Mutations in a nanobody directed at a bacterial DUF86 domain-containing protein

The nanobody covers a patch of this DUF86 domain-containing protein where the C-terminal helix and tail lie beside the ends of other helices and their adjoining loops. All structures and effects described here are computed, and none has been confirmed by experiment.

Target sequence: MILLTKLDSLQRCLARIVSKIPPGVEMLQRDLDLQDIIALNLERAVQVCVDIAAHVVAEFNTPAPATMAEGFDRLQELGVIAEETALRMKNAVGFRNISVHEYQKIDWLIVYRIITEHLDDFKDFARQVLDWSNDGDRNA

Starting nanobody: EVQLVESGGGLVQTGDSLRLSCAASGSTSGIRRMAWFRQAPGKQRELVARVNRNGRAYYADFAKVRFTISRDTAKQTVYLQMSSLRPEDTAVYYCAVYRRKSPYWGQGTQVTVSS

Folding the sequences together gives this model.
């Protein structure tokens, strides 16, 4: 239940980004409203994925992840997500940290590449976690 | 309190097939998922495939075409059928089972694929 709510939130963030992708990076570089909408939803998408990772790790008798990136490493070690997915999600954390702390330094060419070429990374993560959640059988 | 015994590894040639087995014993009630991981020398252990009680499976991308995971719930045994083996598949293969909140790991079985 809580996991499905988080997955739904992620899908809404991704849908909002997709609906706002401009025809070219030049429009993104010029349009402050597009910048704000896309950066906010991309940041939220990353944060929701970090929250999902922490939620799933909490099902195990292990210490809570100390960093956002560690959550994805834990999921990889536990076999919830593939190694490449963990790497891609850690890269997304790196971007989120720039967008939160150094907004003036955001490279909108990189953002445009993320939103046009790498949103599938979030979908791949979600699919793997959903498959994990549906792996439980009822125990007697 | 769960014991895992892997078998079926060995030395084979490129293009060969192998079937790995892992039998779980001891306190096996409540095993939800079973999995195979592999670890090549100098690399991090990585998921190959996992399977639930219903037989629904998830595969890492490198395994989707060439490998098949299955389980026999009555015997609490998980299998990995590997075909079209390549030298890159050389690794120690580990069985894992997920019972309650703890994964349990086997000691591993070596698979070596010669060119």
């Amino acid at each position: 239940m809580i996991l499905l709510t988080k997955l739904d939130s992620l899908q809404r963030c991704l849908a909002r980004i997709v609906s706002k992708i401009p025809p070219g990076v030049e429009m993104l570089q010029r349009d402050l409203d597009l910048q704000d909408i896309i950066a906010l939803n991309l940041e939220r998408a990353v944060q929701v994925c970090v929250d999902i990772a922490a939620h799933v790790v909490a099902e195990f008798n292990t210490p809570a992840p100390a960093t956002m990136a560690e959550g994805f490493d834990r999921l990889q070690e536990l076999g919830v997500i593939a190694e490449e997915t963990a790497l891609r999600m850690k890269n997304a954390v790196g971007f989120r940290n720039i967008s939160v702390h150094e907004y003036q330094k955001i490279d909108w060419l990189i953002v445009y590449r993320i939103i046009t070429e790498h949103l599938d990374d979030f979908k791949d993560f979600a699919r793997q976690v959903l498959d994990w959640s549906n792996d439980g059988d009822r125990n007697a | 309190e769960v014991q895992l015994v892997e078998s079926g590894g060995g030395l084979v040639q490129t293009g060969d097939s192998l079937r790995l087995s892992c039998a779980a014993s001891g306190s096996t009630s409540g095993i939800r998922r079973m999995a195979w991981f592999r670890q090549a020398p100098g690399k991090q252990r990585e998921l190959v495939a996992r399977v639930n009680r219903n037989g629904r499976a998830y595969y890492a991308d490198f395994a989707k075409v060439r490998f098949t995971i299955s389980r026999d719930t009555a015997k609490q045994t998980v299998y990995l059928q590997m075909s079209s083996l390549r030298p890159e598949d050389t690794a120690v293969y580990y069985c894992a089972v997920y019972r309650r909140k703890s994964p349990y790991w086997g000691q591993g079985t070596q698979v070596t694929v010669s060119s």

Numbering runs sequentially along each chain and follows no antibody scheme. Initially, the binder's CDR1 and CDR2 face the target's helix around Gln128, Trp132 and Asp135, its framework rests on Gly79, and its CDR3 reaches Leu78, Trp132 and the stretch from Glu59 to Asn61. Each round mutates the best design so far, called the template, and is compared with it.

Round 1. The R33L+R50K variant is predicted to be a much weaker binder than the template. Binder Arg33 and Arg50 both lie against target Trp132 and hydrogen-bond to the target's backbone, and Arg33 also forms a salt bridge with Asp135. The variant has no reliable placement. Leucine cannot make these polar interactions and lysine offers fewer hydrogen-bond donors, but the two effects cannot be separated.

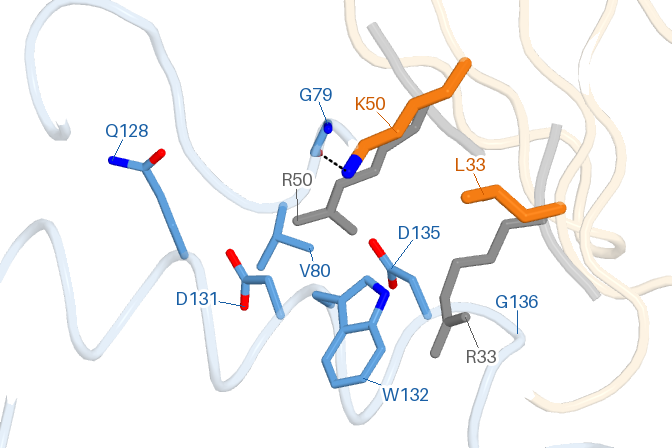
R33L+R50K near target Gly79, Trp132 and Asp135, with old side chains in gray, new ones in orange and target residues in blue. Each close-up shows one of several predicted models, with close polar atoms joined by dashes; the text goes by what most predictions agree on, which may be fewer bonds.

Round 2. The binder with R53K is predicted to outbind the template and replaces it. In CDR2, Arg53 only grazes target Asp137, and Lys53 has no stable contact. Binder Tyr58 gains packing against target Asp131, while Arg56 loses its salt bridge to that residue and Arg50 loses its hydrogen bonds to the backbone of target Val80 and Gln128. These changes do not readily explain the gain.

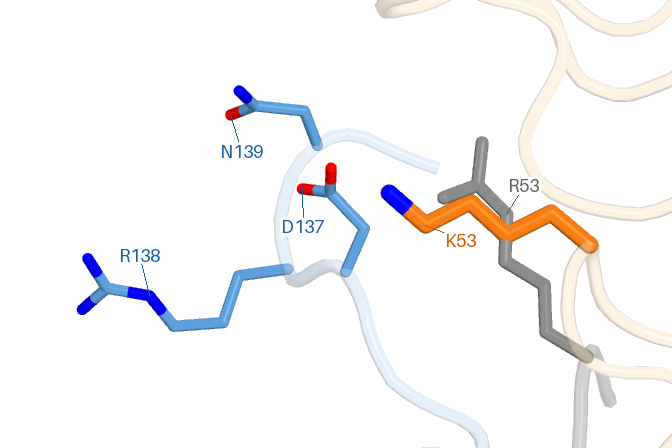
R53K beside target Asp137, Arg138 and Asn139.

Round 3. In the model, A57T+Y98T renders the binder far less sticky toward the target. Binder position 57 makes no lasting contact with either side chain. Tyr98, in CDR3, packs against target Phe60 and Trp132 and hydrogen-bonds to the Leu78 backbone, whereas the short Thr98 reaches only Phe60. This lost reach is the likelier cause, and new polar contacts with target Asp131 and Asn61 do not make up for it.

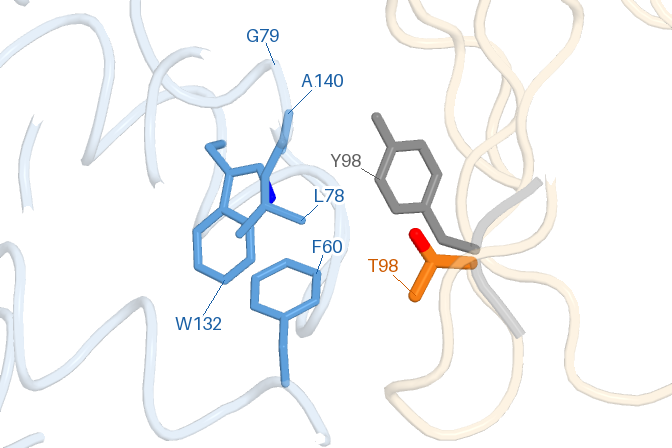
Y98T with target Phe60, Leu78 and Trp132.

Round 4. With R32Q+R33W, predicted binding comes out about equal to that of the template, which is retained. The nanobody adopts a different pose. In CDR1, Gln32 trades the arginine's salt bridge with target Asp137 for packing on Gly136 and Asp137 and hydrogen bonds to the backbone of Ser133 and Asp135. Trp33 still lies against target Trp132 and Asp135 but lacks the arginine's polar bonds. Gains and losses may offset each other.

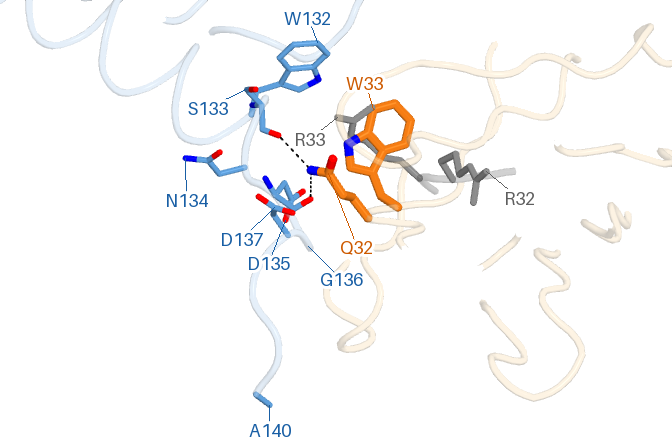
R32Q+R33W along the target segment from Trp132 to Asp137.

Round 5. If R50F is tested, it should come out far behind the template. Binder Arg50 now links separate parts of the site, hydrogen-bonding to the backbone of target Gly79, packing on Trp132 and pairing with Asp135. With Phe50, the model finds no dependable pose. A phenyl ring could pack against tryptophan, so the polar end of the arginine is probably what is missed.

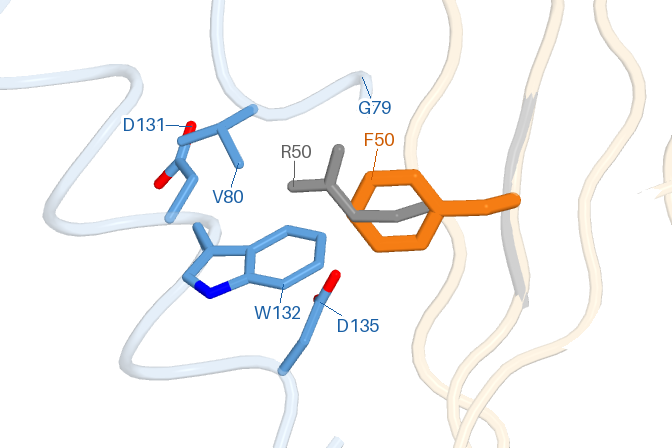
R50F near target Gly79, Trp132 and Asp135, with the variant laid onto the earlier design's pose.

Round 6. The R32Q+Y58N+R100E+P103S variant is predicted to be a stronger binder and becomes the template. Binder Asn58 hydrogen-bonds to target Asp135, replacing the tyrosine's packing on Asp131. Gln32 gives up the salt bridge to target Asp137 and gains no stable partner. In CDR3, Glu100 skims target Glu59 where arginine had no steady contact, and Ser103 stays as marginal as the proline. This round alone cannot assign the gain to any one mutation.

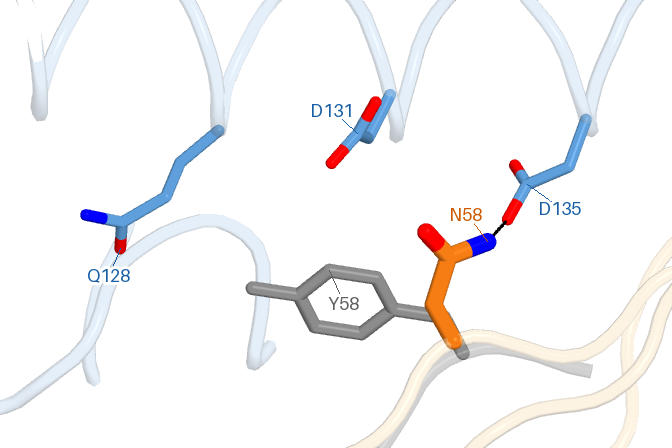
Y58N with target Gln128, Asp131 and Asp135.

Round 7. The binder with Q32R is expected to underperform the template. Where Gln32 has no stable contact, the restored arginine sits near target Arg138 and does not regain its salt bridge with Asp137. Binder Asn58 also loses its hydrogen bond to Asp135, and Lys101 its packing on target Phe60. Charge repulsion is a plausible cause, and the reversal suggests that R32Q contributes to the gain in round 6.

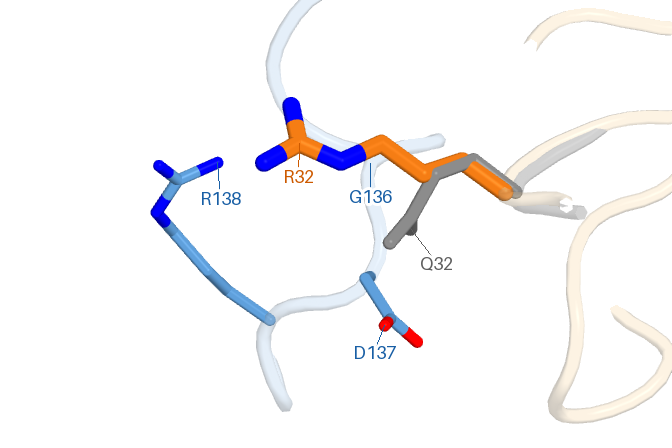
Q32R beside target Gly136, Asp137 and Arg138.

Round 8. Y98N is predicted to leave the binder much less sticky toward the target. Asn98 just brushes target Phe60, losing the tyrosine's packing on Phe60 and Trp132 and its hydrogen bond to the Leu78 backbone. This single mutation isolates the position implicated in round 3. A small polar side chain apparently cannot fill the space between the target's aromatic rings.

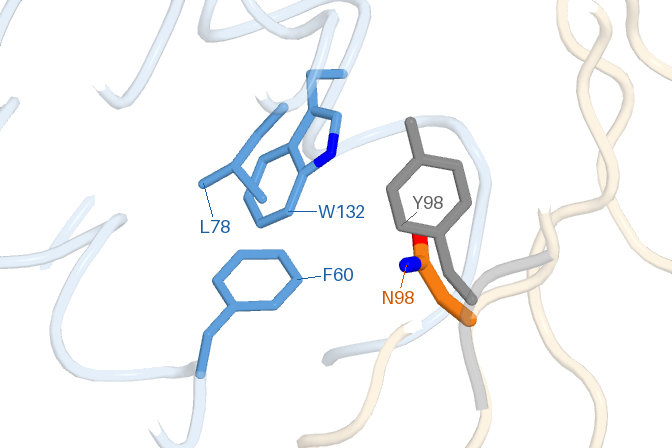
Y98N with target Phe60, Leu78 and Trp132.

Round 9. With R56Y+N58S+Y98W+S103G, computed binding comes out far weaker than for the template. Binder Arg56 and Ser103 are peripheral, but Asn58 hydrogen-bonds to target Asp135 and Tyr98 is well engaged. The variant cannot be placed with confidence. Tryptophan keeps an aromatic ring at position 98 but is bulkier and lacks the hydroxyl, a possible cause that the accompanying mutations leave unresolved.

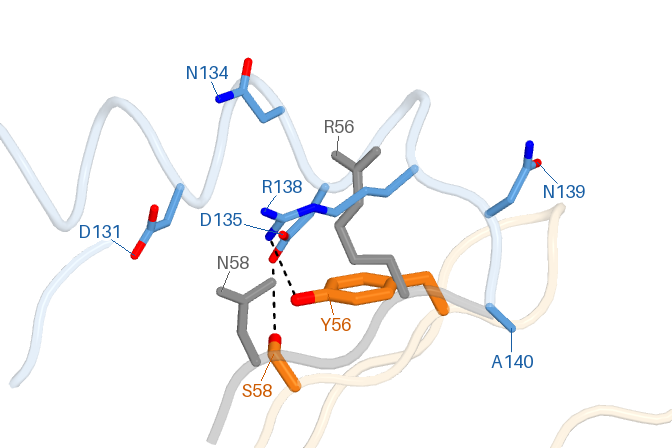
R56Y+N58S near target Asp131, Asn134 and Asp135.

Round 10. In a test, R33P should fall far behind the template. Binder Arg33 lies across target Trp132 and Asp135 and hydrogen-bonds to the Trp132 backbone, and with proline no convincing complex forms. Proline is short, donates no hydrogen bond and may distort the end of CDR1. Since Trp33 is tolerated alongside R32Q in round 4, size and backbone shape may matter more here than charge.

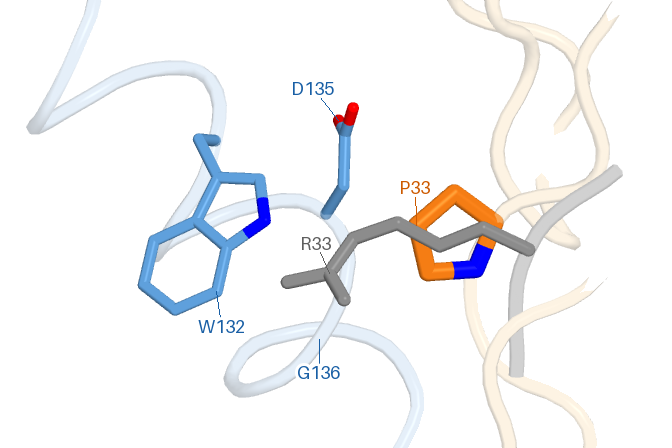
R33P with target Trp132, Asp135 and Gly136.

Round 11. The N52K variant is predicted to be a far weaker binder than the template. Asn52, in CDR2, sits against target Asp135 and hydrogen-bonds to its backbone, while the lysine variant has no well-defined pose. A positive charge might seem suited to this acidic neighbor, but the close fit probably calls for a short amide.

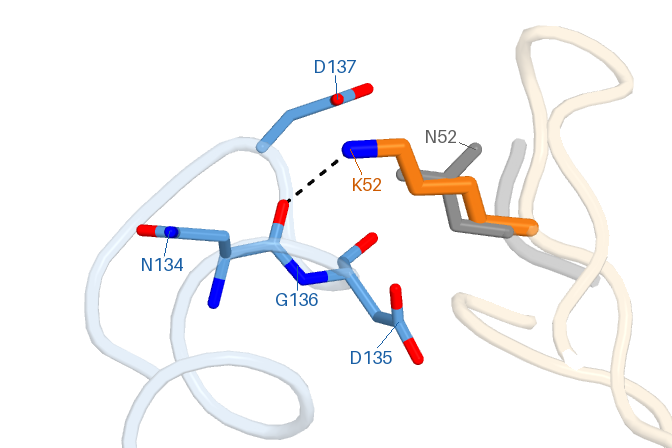
N52K beside target Asn134, Asp135, Gly136 and Asp137.

Round 12. The binder with R33Q+N52E is predicted to underperform the template by a wide margin, and its placement is uncertain. Gln33 is shorter than the arginine that covers target Trp132 and Asp135. Glu52 replaces the amide bonded to the Asp135 backbone with a longer side chain whose charge could repel that aspartate. Either mutation may be responsible.

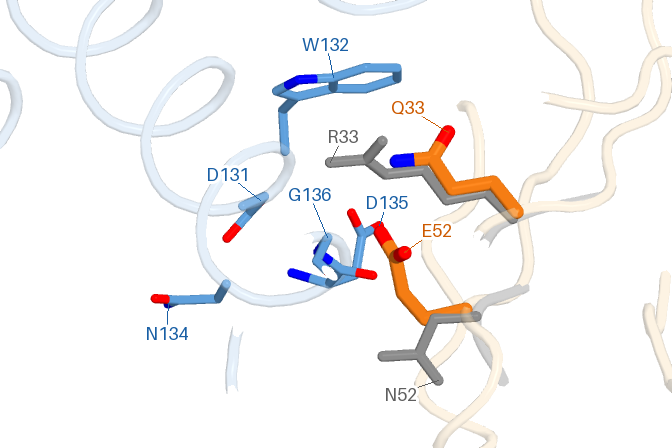
R33Q+N52E near target Trp132 and Asp135, with the variant laid onto the earlier design's pose.

Round 13. R50L makes the modelled binder far less sticky toward the target, and no credible pose remains. Like phenylalanine, leucine can supply neither binder Arg50's hydrogen bond to target Gly79 nor its salt bridge with Asp135. Hydrophobic bulk beside Trp132 appears insufficient, whether aromatic or aliphatic.

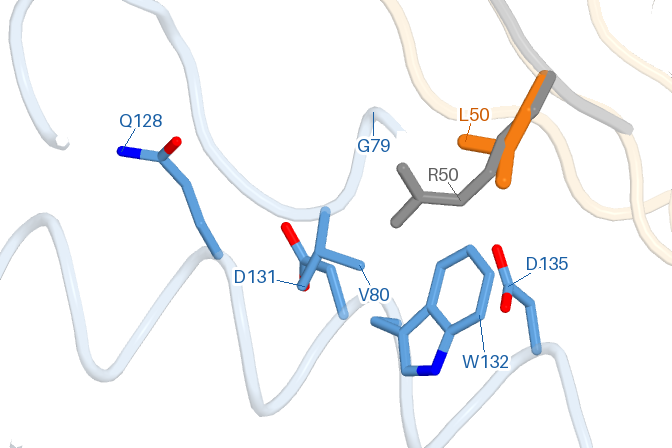
R50L near target Gly79, Trp132 and Asp135, with the variant laid onto the earlier design's pose.

Round 14. With Y98S+K101N, predicted binding comes out much weaker than for the template. Ser98 keeps none of the tyrosine's contacts. Binder Lys101 lies along target Glu59, Phe60 and Asn61, with a backbone-to-backbone hydrogen bond to Asn61, whereas Asn101 only grazes Glu59. The nanobody shifts, gaining framework contacts with target Glu77 while losing others with Gln76, Gly79 and Glu83. The change at position 98 could alone account for the drop, so the importance of Lys101 remains open.

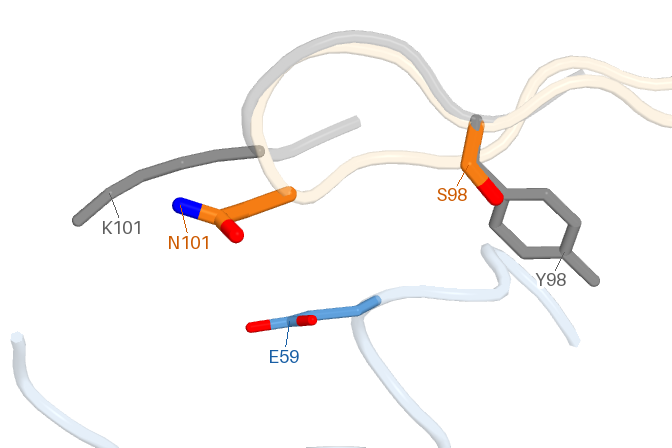
Y98S+K101N near target Glu59, with the old binder laid onto the new pose.

Round 15. If tested, E100P should come out behind the template. Binder Glu100 makes only a glancing contact with target Glu59, and Pro100 has no stable one, but neighboring Lys101 loses its packing on target Phe60. The effect is probably indirect, with proline restricting the CDR3 backbone.

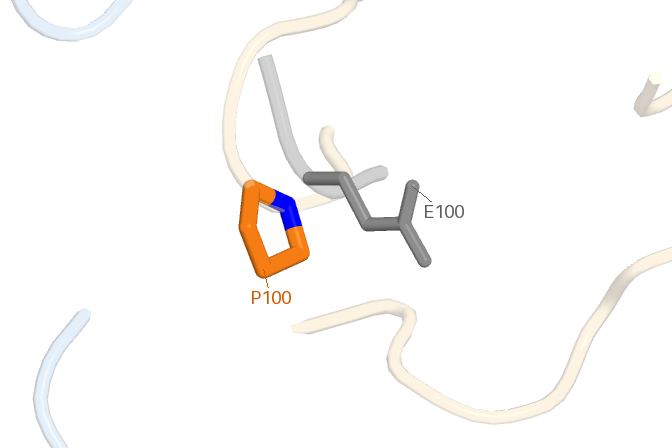
E100P, with no target residue close enough to be drawn.

Round 16. The N58Y+S103I variant is predicted to be a stronger binder and is adopted as the template. Binder Tyr58 returns to packing against target Asp131, in place of the asparagine's hydrogen bond to Asp135. Ile103 has no steady contact, where serine skimmed target Leu78. The ring's broader surface or an indirect effect on CDR3 could be responsible. Either way, Asn58 is not needed to preserve the gain from round 6.

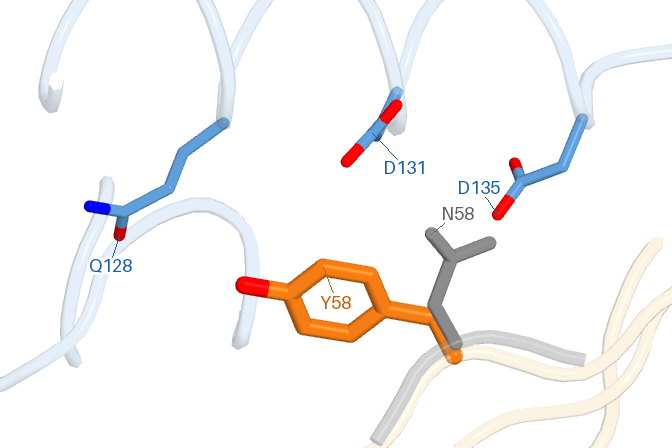
N58Y with target Gln128, Asp131 and Asp135.

Round 17. The binder with R33Y+R50W+K53E+Y58F is expected to underperform the template severely. The mutations remove the salt bridges from binder Arg33 and Arg50 to target Asp135, and the one Lys53 now makes with Asp137. The nanobody moves to another surface, where the new aromatic residues pack around target Pro23, Met27, Arg30 and Asp31, and Glu53 pairs with target Lys20. Loss of positive charge plausibly undoes the fit to the acidic original site.

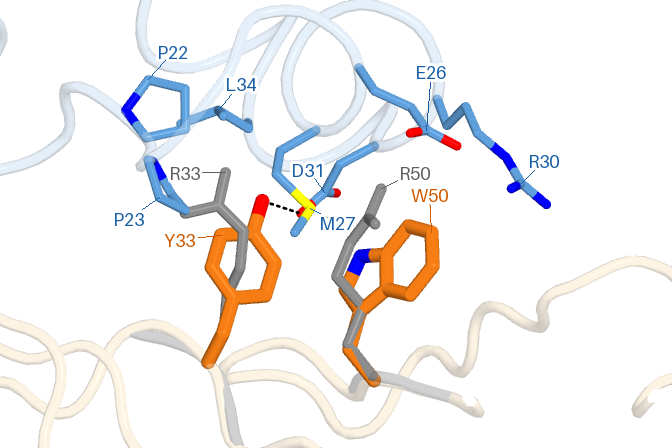
R33Y+R50W near target Pro23, Met27, Arg30 and Asp31, with the old binder laid onto the new pose.

Round 18. R33P+Y58L is predicted to render the binder much less sticky toward the target. Pro33 still touches target Trp132 but loses the arginine's hydrogen bond and its hold on Asp135. The pose shifts, with Leu58 against target Ile81 and Gln128 instead of Asp131, and binder Arg50 exchanging its Asp135 salt bridge for backbone hydrogen bonds. Given round 10, the proline is probably enough to explain the loss.

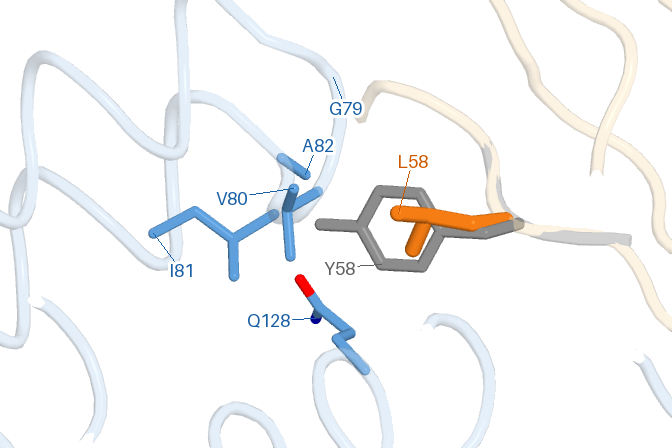
Y58L near target Val80, Ile81 and Gln128, with the old binder laid onto the new pose.

The best design overall comes from round 16 and differs from the start by R32Q+R53K+R100E+P103I. It is predicted to bind far more strongly than the starting nanobody, with a confidently modelled interface.

Final sequence: EVQLVESGGGLVQTGDSLRLSCAASGSTSGIQRMAWFRQAPGKQRELVARVNKNGRAYYADFAKVRFTISRDTAKQTVYLQMSSLRPEDTAVYYCAVYREKSIYWGQGTQVTVSS

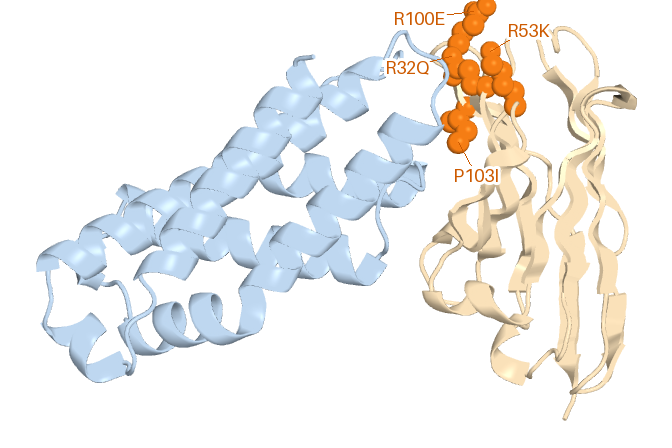
The final complex, with the target in pale blue, the binder in pale orange and side chains that differ from the start as orange spheres.

Against this target, the predictions favor a binder that surrounds target Trp132 and Asp135 and hydrogen-bonds to the exposed backbone nearby. Binder position 50 favors arginine, which links Gly79, Trp132 and Asp135. Position 33 favors a large side chain, with arginine retained and tryptophan tolerated in one altered pose. Position 52 favors a compact asparagine against Asp135, and position 98 a tyrosine that spans Phe60 and Trp132 and bonds to Leu78. Binder Phe37 and Leu47 rest on target Gly79, and Lys101 lies along Glu59 to Asn61, although none is tested alone.

The predicted gains arise around this core, from neutral glutamine at binder position 32, lysine at 53 and combinations involving 58, 100 and 103. The predictions disfavor hydrophobic residues at 50, long charged ones at 52, small ones at 98, proline at 33 or 100, and arginine at 32, where it can approach target Arg138.